Interviewer: The target is a CheW-like domain-containing protein from Cyanophyceae, possibly one domain of a longer chain. CheW-like domains are best known from bacterial chemotaxis signalling. The binder is a nanobody of 116 residues. Here are the two starting sequences, numbered sequentially along each chain rather than by an antibody scheme.

Target: MATGSLRATEYFHVELPRGVNVAIPLDQTAEVLSLQARDICLIPGVSPALLGISNQRGRLLWMLDLLQLLGLNHPSGQTTNERLTALVVREATPQQPRQFACIVSRLRGIMSVLPDQLQPVPKRLQREVRQYLAGFVQMERLPILLLNIEAIFQAVARSPLSSSALSL
Starting binder: EVQLVESGGGQVETGGSLRLSCQASGSLANAALEAWFRQRPGKEREFVATIVTEDGSTTYGSSVKGRFTISRDNAKSTVYLQMNSLKPEDTAVYYCYAIAIGVSSWGQGTQVTVSS

This is the structural model for those sequences.
Amino acid sequence: MATGSLRATEYFHVELPRGVNVAIPLDQTAEVLSLQARDICLIPGVSPALLGISNQRGRLLWMLDLLQLLGLNHPSGQTTNERLTALVVREATPQQPRQFACIVSRLRGIMSVLPDQLQPVPKRLQREVRQYLAGFVQMERLPILLLNIEAIFQAVARSPLSSSALSL
Amino acid sequence: EVQLVESGGGQVETGGSLRLSCQASGSLANAALEAWFRQRPGKEREFVATIVTEDGSTTYGSSVKGRFTISRDNAKSTVYLQMNSLKPEDTAVYYCYAIAIGVSSWGQGTQVTVSS
């Protein structure tokens, strides 16, 4: 570990349904949303991981289910009147970055990850899942999956309908 | 207008204590999460502490754990950083960060100087 300038990278730590913990680079997080499931407009023919579109203060925003994207089982007991929390995530590109909102169960905080804490993605995971991960860390018995946000944007953009004019 | 305003910085001797405050206004008054970061001269900004509004949970950077405490007064929309057992290495500009519905923002920073 180098001492001084670039010791750690900061992540926004969130919990997904079923207790799955993930981390998103802090510099790629923009804001929190609070909405109800009924506020999400379903769009036929898109990936199951794309829940639909929400109107957020005049902006149309795709709502993403990270558990579905990662191939992890989704809870079956969904309620439509439950208040949802989402985290808005943006591309790293410098101009007009695209954004998605990711449904989360809880905000857990900010965490710093030192290079020697980062473990490579386990090879026994399916290839589809591994592509969306930059690695993982173990914090006090809690495995936290570090997301590869750029890979997620690329995968969603390859869907014929998700890259349409509705993605703004 | 949405703002985060830090205060409470200053000069203190090694082993001393300071309490920083961060006052939030506008949509940041009901932040979902607040944090403190610091930047030493010539170095990149580093994480110090964070608090989650919903459950009050906290986490700390390894260099400050056990010496610093983050807390919040929800009625005043103010987050605090109690800094004890200060060391010269704690000399930095301390910044408040918050994320809320529709916005995230950084404060202007407050200088903390720990003298030998």

How does the starting design sit?

Designer: All three CDRs and part of the framework face the target. In CDR3, the binder's Ile99 lies against the target's Phe12, Glu31 and Val32, while Ala100 and Gly102 pair backbone to backbone with Val32. Ile101 covers the target's Val32, Leu33 and Ser34, and Ser104 hydrogen-bonds to the backbone of Ala30. In CDR1 and CDR2, the binder's Leu33 and Thr50 rest on the target's Gly109 and Ile110, and Asp55 forms a salt bridge with Arg106. Framework residues Phe37 and Phe47 reach Glu10 and Ile110. These structures and effects are what a structure prediction model expects, and real binding may differ.

Interviewer: Take CDR2 first. What does T50L do, swapping a small polar side chain for a larger greasy one?

Designer: The modelled interface deteriorates sharply, so the baseline keeps Thr50. That threonine sits against the target's Gly109 and Ile110. With leucine there, the model no longer settles on a way for the binder to dock, so there are no new contacts to read. My inference is that leucine is too bulky for this spot, since greasiness alone should suit Ile110.

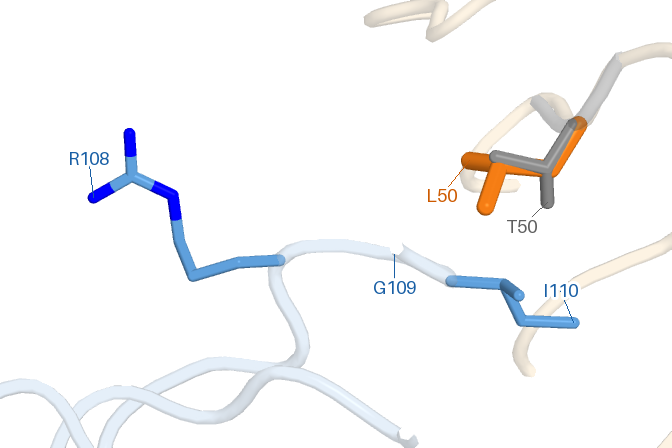
T50L on the binder, laid onto the earlier design's pose, with the old side chain in gray, the new one in orange and the target's Arg108, Gly109 and Ile110 in blue. In every panel, a dashed line is a polar contact in that particular model; the text follows the consensus of the predictions, so the two can differ.

Interviewer: And an aromatic ring at the same position, T50F?

Designer: A large predicted loss, and the baseline stands. Thr50 again gives up its place beside the target's Gly109 and Ile110, and no dependable placement of the binder replaces it. Phenylalanine is larger still than threonine, so a limit on size is again the likely reading.

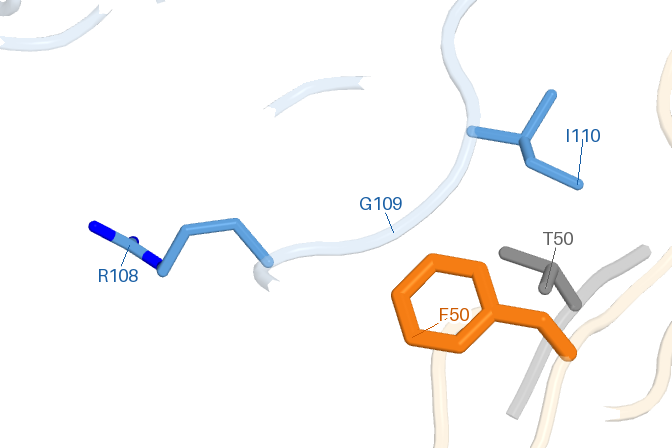
T50F on the binder, beside the target's Arg108, Gly109 and Ile110.

Interviewer: Now CDR3. I99K puts a long, positively charged side chain where there is an isoleucine. How does that mutant fare?

Designer: Much worse than the baseline, which is kept. Ile99 touches the target's Phe12, Glu31 and Val32, a mostly greasy setting with one acid at its side. Lysine might have been expected to pair with Glu31, but the model finds no reliable pose. Presumably, placing a charge against Phe12 and Val32 costs more than the nearby acid can repay.

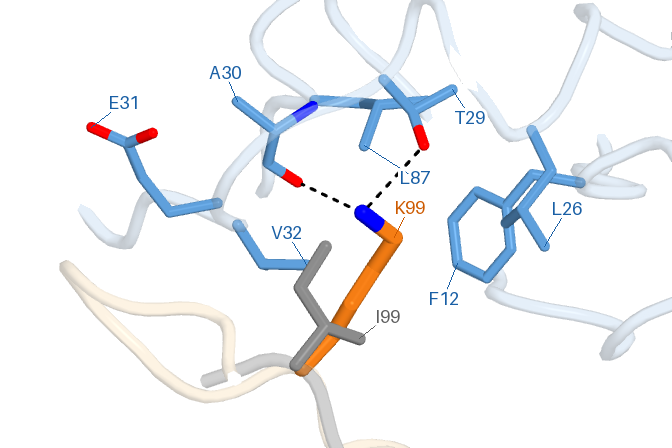
I99K on the binder, near the target's Phe12, Leu26, Thr29, Ala30, Glu31, Val32 and Leu87.

Interviewer: Two residues further along, I101Y trades an aliphatic side chain for an aromatic one with a hydroxyl. What happens?

Designer: The modelled interface improves, and Tyr101 is carried forward into the baseline. Yet the listed partners are the same before and after: the target's Val32, Leu33 and Ser34. The contacts therefore don't explain the gain. Tyrosine offers a broader surface and a polar end, and either could help.

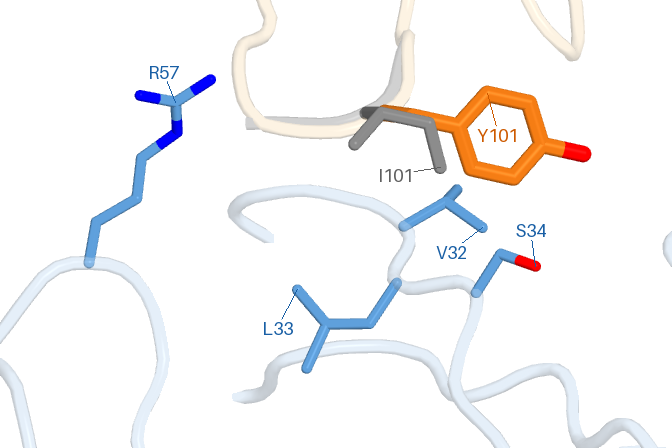
I101Y on the binder, over the target's Val32, Leu33, Ser34 and Arg57.

Interviewer: The next mutant carries two changes. D55N in CDR2 removes a negative charge, and Y97R in CDR3 adds a positive one. Together, what do they do?

Designer: They bring a severe predicted loss, and neither is kept. In the baseline, Asp55 makes a salt bridge with the target's Arg106, while Tyr97 lies against Leu26 and Ile110. With both changes in, the docked arrangement is no longer predicted with any confidence. Asparagine cannot supply the charge that Arg106 pairs with, and arginine is a poor match for two greasy neighbours. Either could be to blame, and this mutant can't separate them.

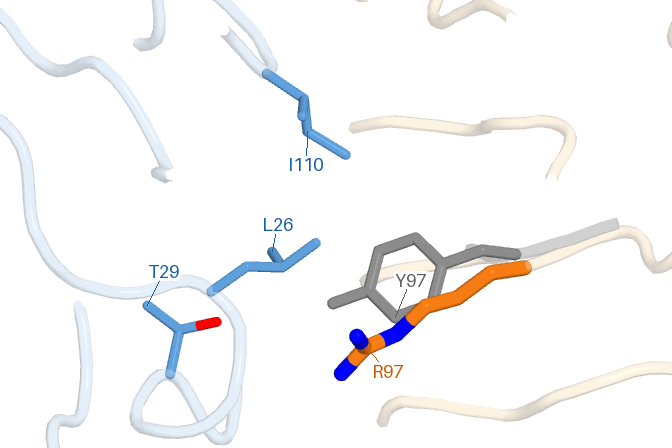
Y97R on the binder, from the mutant that also carries D55N, near the target's Leu26, Thr29 and Ile110.

Interviewer: Another pair: A32I in CDR1 and T50M in CDR2, both enlarging a side chain. What is the result?

Designer: The modelled interface deteriorates badly, so Ala32 and Thr50 stay. Ala32 makes only light contact with the target's Val32 and Leu107, and Thr50 rests on Gly109 and Ile110. The double mutant has no trustworthy pose. Added bulk is the shared feature and the likely problem, though the prediction doesn't say which residue causes it. Methionine at 50 does at least fit what happens with leucine and phenylalanine there.

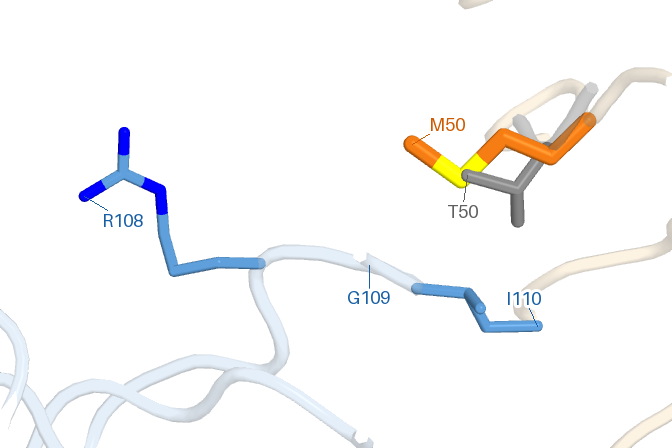
T50M on the binder, from the mutant that also carries A32I, near the target's Arg108, Gly109 and Ile110.

Interviewer: Back in CDR3, G102V gives a bare glycine a branched side chain. Does the model accept it?

Designer: No, the predicted loss is large, and glycine is retained. Gly102 pairs backbone to backbone with the target's Val32. Once valine is in place, the model can't position the binder reliably. Valine is bulkier and makes the chain stiffer, so it probably disturbs that close backbone pairing.

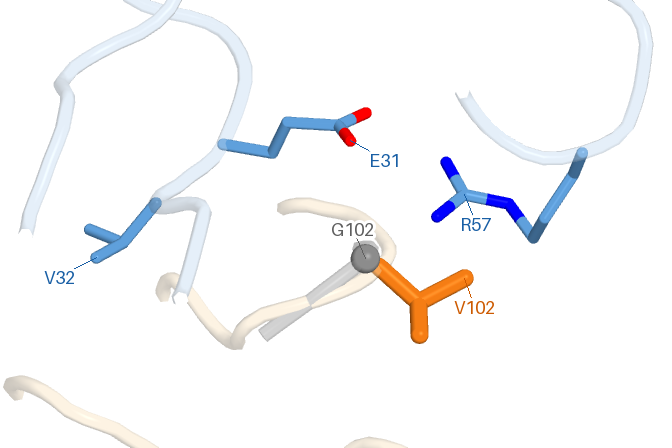
G102V on the binder, near the target's Glu31, Val32 and Arg57.

Interviewer: The baseline has Tyr101. What if Y101F takes away only its hydroxyl?

Designer: The mutant falls far behind the baseline, and Tyr101 remains. Oddly, the ring keeps all its listed neighbours, the target's Val32, Leu33 and Ser34, so the contacts don't account for the drop. The hydroxyl is the only thing removed, which suggests that a polar end matters here, but no listed bond shows how.

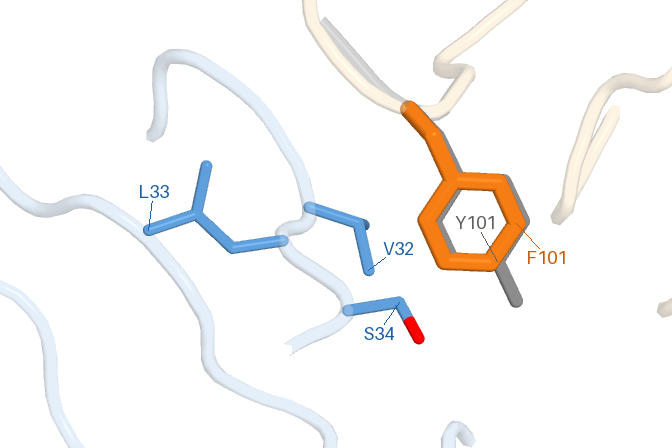
Y101F on the binder, over the target's Val32, Leu33 and Ser34.

Interviewer: Next, two CDR3 changes at once: A100G, which strips a methyl group, and S104R, which swaps a short polar side chain for a long charged one.

Designer: This pair gives a predicted gain, and both changes join the baseline. Residue 100 keeps its backbone pairing with the target's Val32 as either alanine or glycine. At 104, serine's hydrogen bond to the backbone of Ala30 gives way to one from arginine to the backbone of Thr29, and the longer side chain also covers Thr29 and Ala30. It does sit near the target's Arg90, a clash of like charges. The added reach of arginine probably helps, but the two changes arrive together, so the credit can't be assigned.

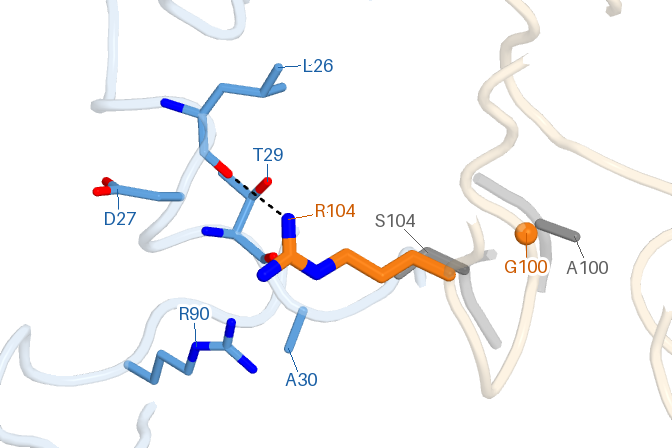
S104R and A100G on the binder, near the target's Leu26, Asp27, Thr29, Ala30 and Arg90.

Interviewer: So Arg104 has a positive neighbour in Arg90. R104L removes the charge altogether. Is that any better?

Designer: It is worse, and Arg104 stays. Leucine still touches the target's Ala30 but loses the hydrogen bond to the Thr29 backbone and the contact with Thr29 itself. Elsewhere, the binder's Val52 lets go of Arg108. Leucine can't form hydrogen bonds through its side chain, a plausible reason for the loss even though the repulsion from Arg90 is gone.

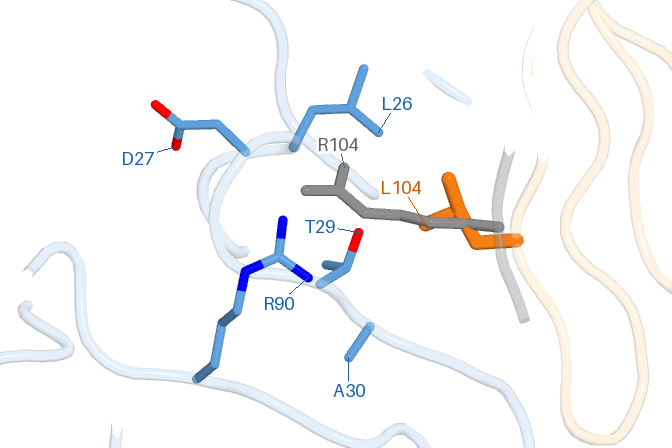
R104L on the binder, near the target's Leu26, Asp27, Thr29, Ala30 and Arg90.

Interviewer: R104Y is uncharged too, but can still hydrogen-bond. How does it compare?

Designer: It also weakens the modelled interface, and the arginine is kept. Tyrosine now hydrogen-bonds to the target's Arg90 and rests on Ala30, but the link to the Thr29 backbone disappears. So the new bond to Arg90 seems not to make up for what arginine does along the loop.

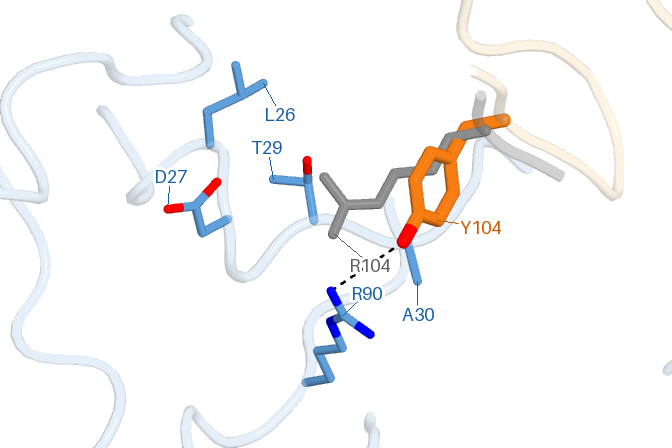
R104Y on the binder, near the target's Leu26, Asp27, Thr29, Ala30 and Arg90.

Interviewer: Between those positions lies Val103. What does V103G do?

Designer: The modelled interface gets better, and Gly103 enters the baseline. Residue 103 itself has only slight contact with the target's Ala30 and Glu31, before and after. The shifts are elsewhere: the binder's Tyr101 gains a backbone pairing with Val32, plus a hydrogen bond to Arg57 and contact with it. In exchange, Tyr101's side chain leaves Val32, Phe47 loses its backbone hydrogen bond to Glu10, and Val52 moves off Arg108. Glycine is small and flexible, which may let the loop settle in a way that favours Tyr101.

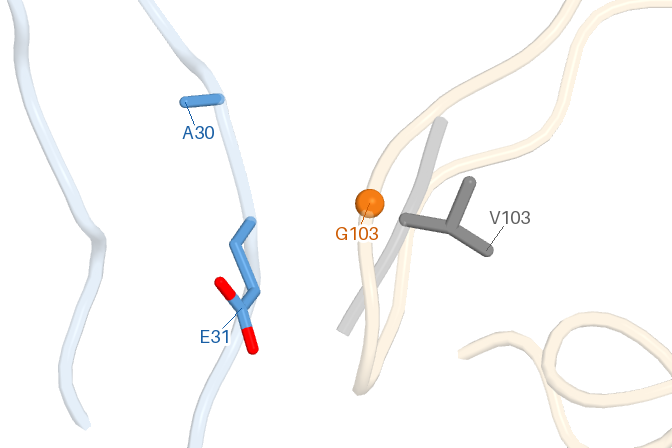
V103G on the binder, near the target's Ala30 and Glu31.

Interviewer: Over in CDR2, E54S replaces an acid with a small neutral residue. What changes?

Designer: Very little: the prediction is about level with the baseline, so Glu54 simply stays. It only grazes the target's Arg83, and serine makes no lasting contact at all. Opposite charges could attract here, but the glutamate seems to sit too loosely for that to count.

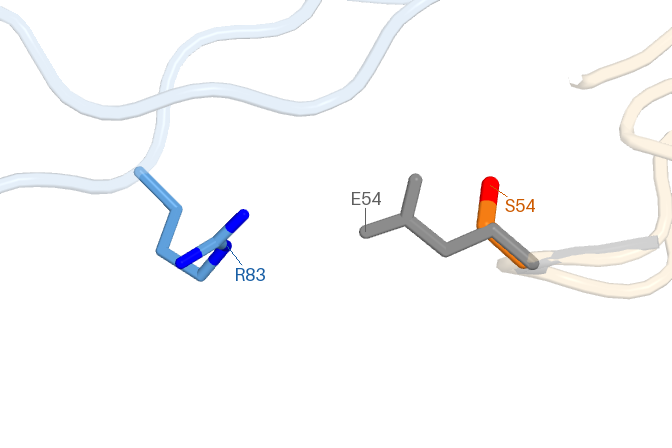
E54S on the binder, near the target's Arg83.

Interviewer: Then a double mutant: V52Y in CDR2 with G100A in CDR3, the second restoring the original alanine.

Designer: The predicted loss is heavy, and neither change is adopted. Both residues hold their direct contacts: 52 still lies on the target's Leu107, and 100 still pairs with the Val32 backbone. The damage shows around them. The binder's Ala32 loses Val32, Phe47 loses Glu10 and Thr50 loses Gly109, while Tyr101 picks up Val32 and Ser34. A bulky tyrosine at 52 could push its neighbours away, but alanine at 100 may share the blame.

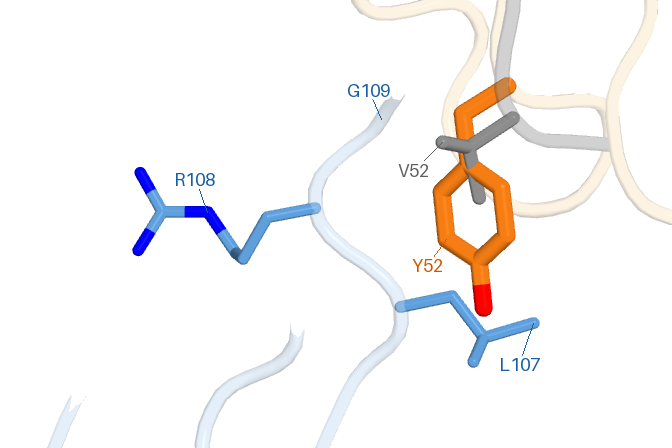
V52Y on the binder, from the mutant that also carries G100A, near the target's Leu107, Arg108 and Gly109.

Interviewer: Position 50 again, with T50V, a side chain close to threonine in size and shape but without the hydroxyl.

Designer: No clear change either way, and the baseline keeps threonine. Valine stays on the target's Gly109 and Ile110. Phe47 gains a backbone hydrogen bond to Glu10, while Thr59 loses its bond to the backbone of Ile110. Valine's similar size probably explains why it is tolerated, and the hydroxyl looks dispensable.

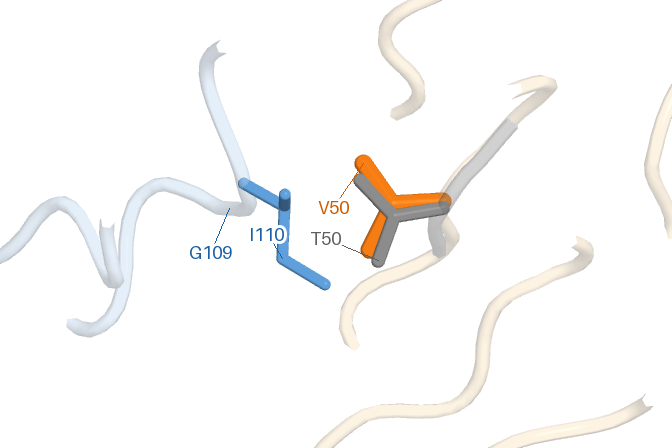
T50V on the binder, near the target's Gly109 and Ile110.

Interviewer: And E54V together with Y101R?

Designer: The pair comes out roughly even with the baseline, so nothing is carried forward. Valine at 54 loses the faint touch on the target's Arg83. Arg101 keeps the backbone pairing with Val32, but gives up tyrosine's contacts with Leu33 and Arg57 and its hydrogen bond to Arg57, placing a like charge nearby instead. I would expect that to cost something, and the contacts don't show what offsets it.

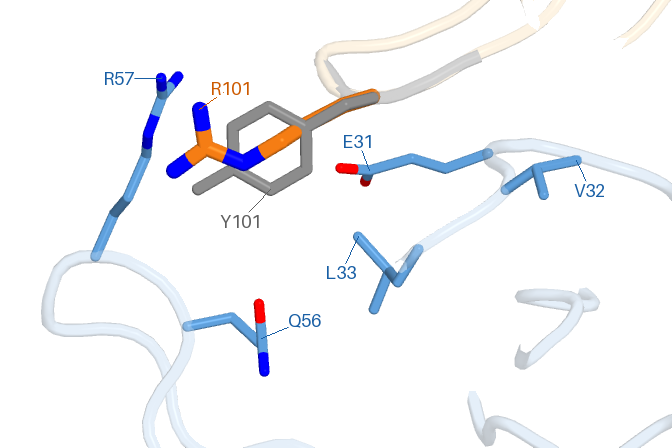
Y101R on the binder, from the mutant that also carries E54V, near the target's Glu31, Val32, Leu33, Gln56 and Arg57.

Interviewer: R104K keeps the positive charge on a different side chain. Does it matter which one is used?

Designer: Hardly, as the mutant is predicted to match the baseline, and Arg104 is left in place. In the current pose, arginine hydrogen-bonds to the backbone of the target's Leu26, Asp27 and Thr29 and lies along Asp27. Lysine keeps only the Thr29 bond, with contact to Thr29, and still sits near Arg90. A long, positive side chain that can hydrogen-bond appears to be enough.

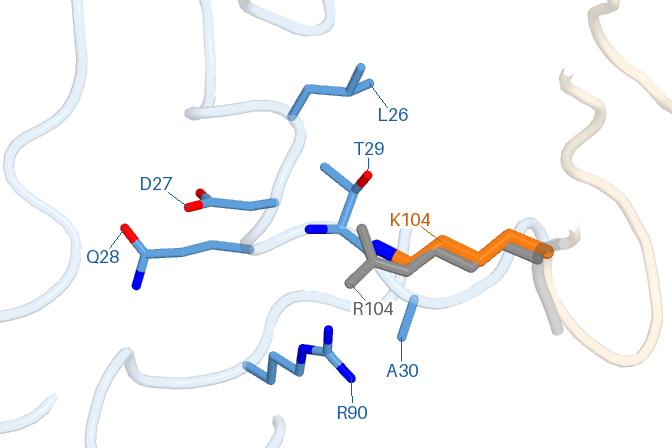
R104K on the binder, near the target's Leu26, Asp27, Gln28, Thr29, Ala30 and Arg90.

Interviewer: Which design stands at the end?

Designer: The baseline with A100G, I101Y, V103G and S104R, all in CDR3. Its modelled interface is far better than the starting design's, and its pose is predicted with confidence.

Final binder: EVQLVESGGGQVETGGSLRLSCQASGSLANAALEAWFRQRPGKEREFVATIVTEDGSTTYGSSVKGRFTISRDNAKSTVYLQMNSLKPEDTAVYYCYAIGYGGRSWGQGTQVTVSS

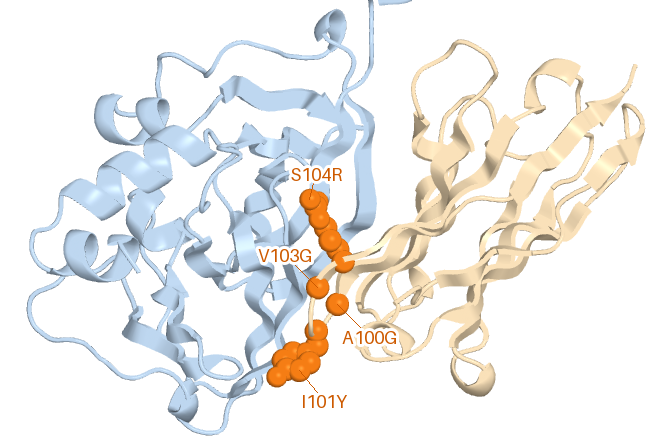
The whole final complex, with the target in pale blue, the binder in pale orange, and the changed residues Gly100, Tyr101, Gly103 and Arg104 as orange spheres.

Interviewer: So what does this target want from a binder?

Designer: The predictions favor a CDR3 that runs along the target's Glu31 to Leu33 strand, with backbone pairing to Val32. Keep position 99 greasy, since lysine there fares badly. Keep glycine at 102, where valine does. Glycine also helps at 103. At 100, glycine appears only in paired mutants, so its own value is unproven.

At 101, tyrosine beats both isoleucine and phenylalanine. Arginine holds level, though only alongside E54V, so a polar end seems useful. At 104, choose arginine or lysine to reach the backbone of the 26 to 29 loop; leucine and tyrosine both do worse.

In CDR2, position 50 wants something the size of threonine or valine against Gly109 and Ile110. Avoid leucine and phenylalanine, and probably methionine. Asp55 facing Arg106, Tyr97 on Leu26 and Ile110, and small residues at 32 and 52 are sensible to keep, though each was tested only in a pair. Position 54 looks free to vary. Leu33, Phe37 and Phe47 supply much of the greasy contact with Phe12, Glu10 and Ile110, but no mutant tests them.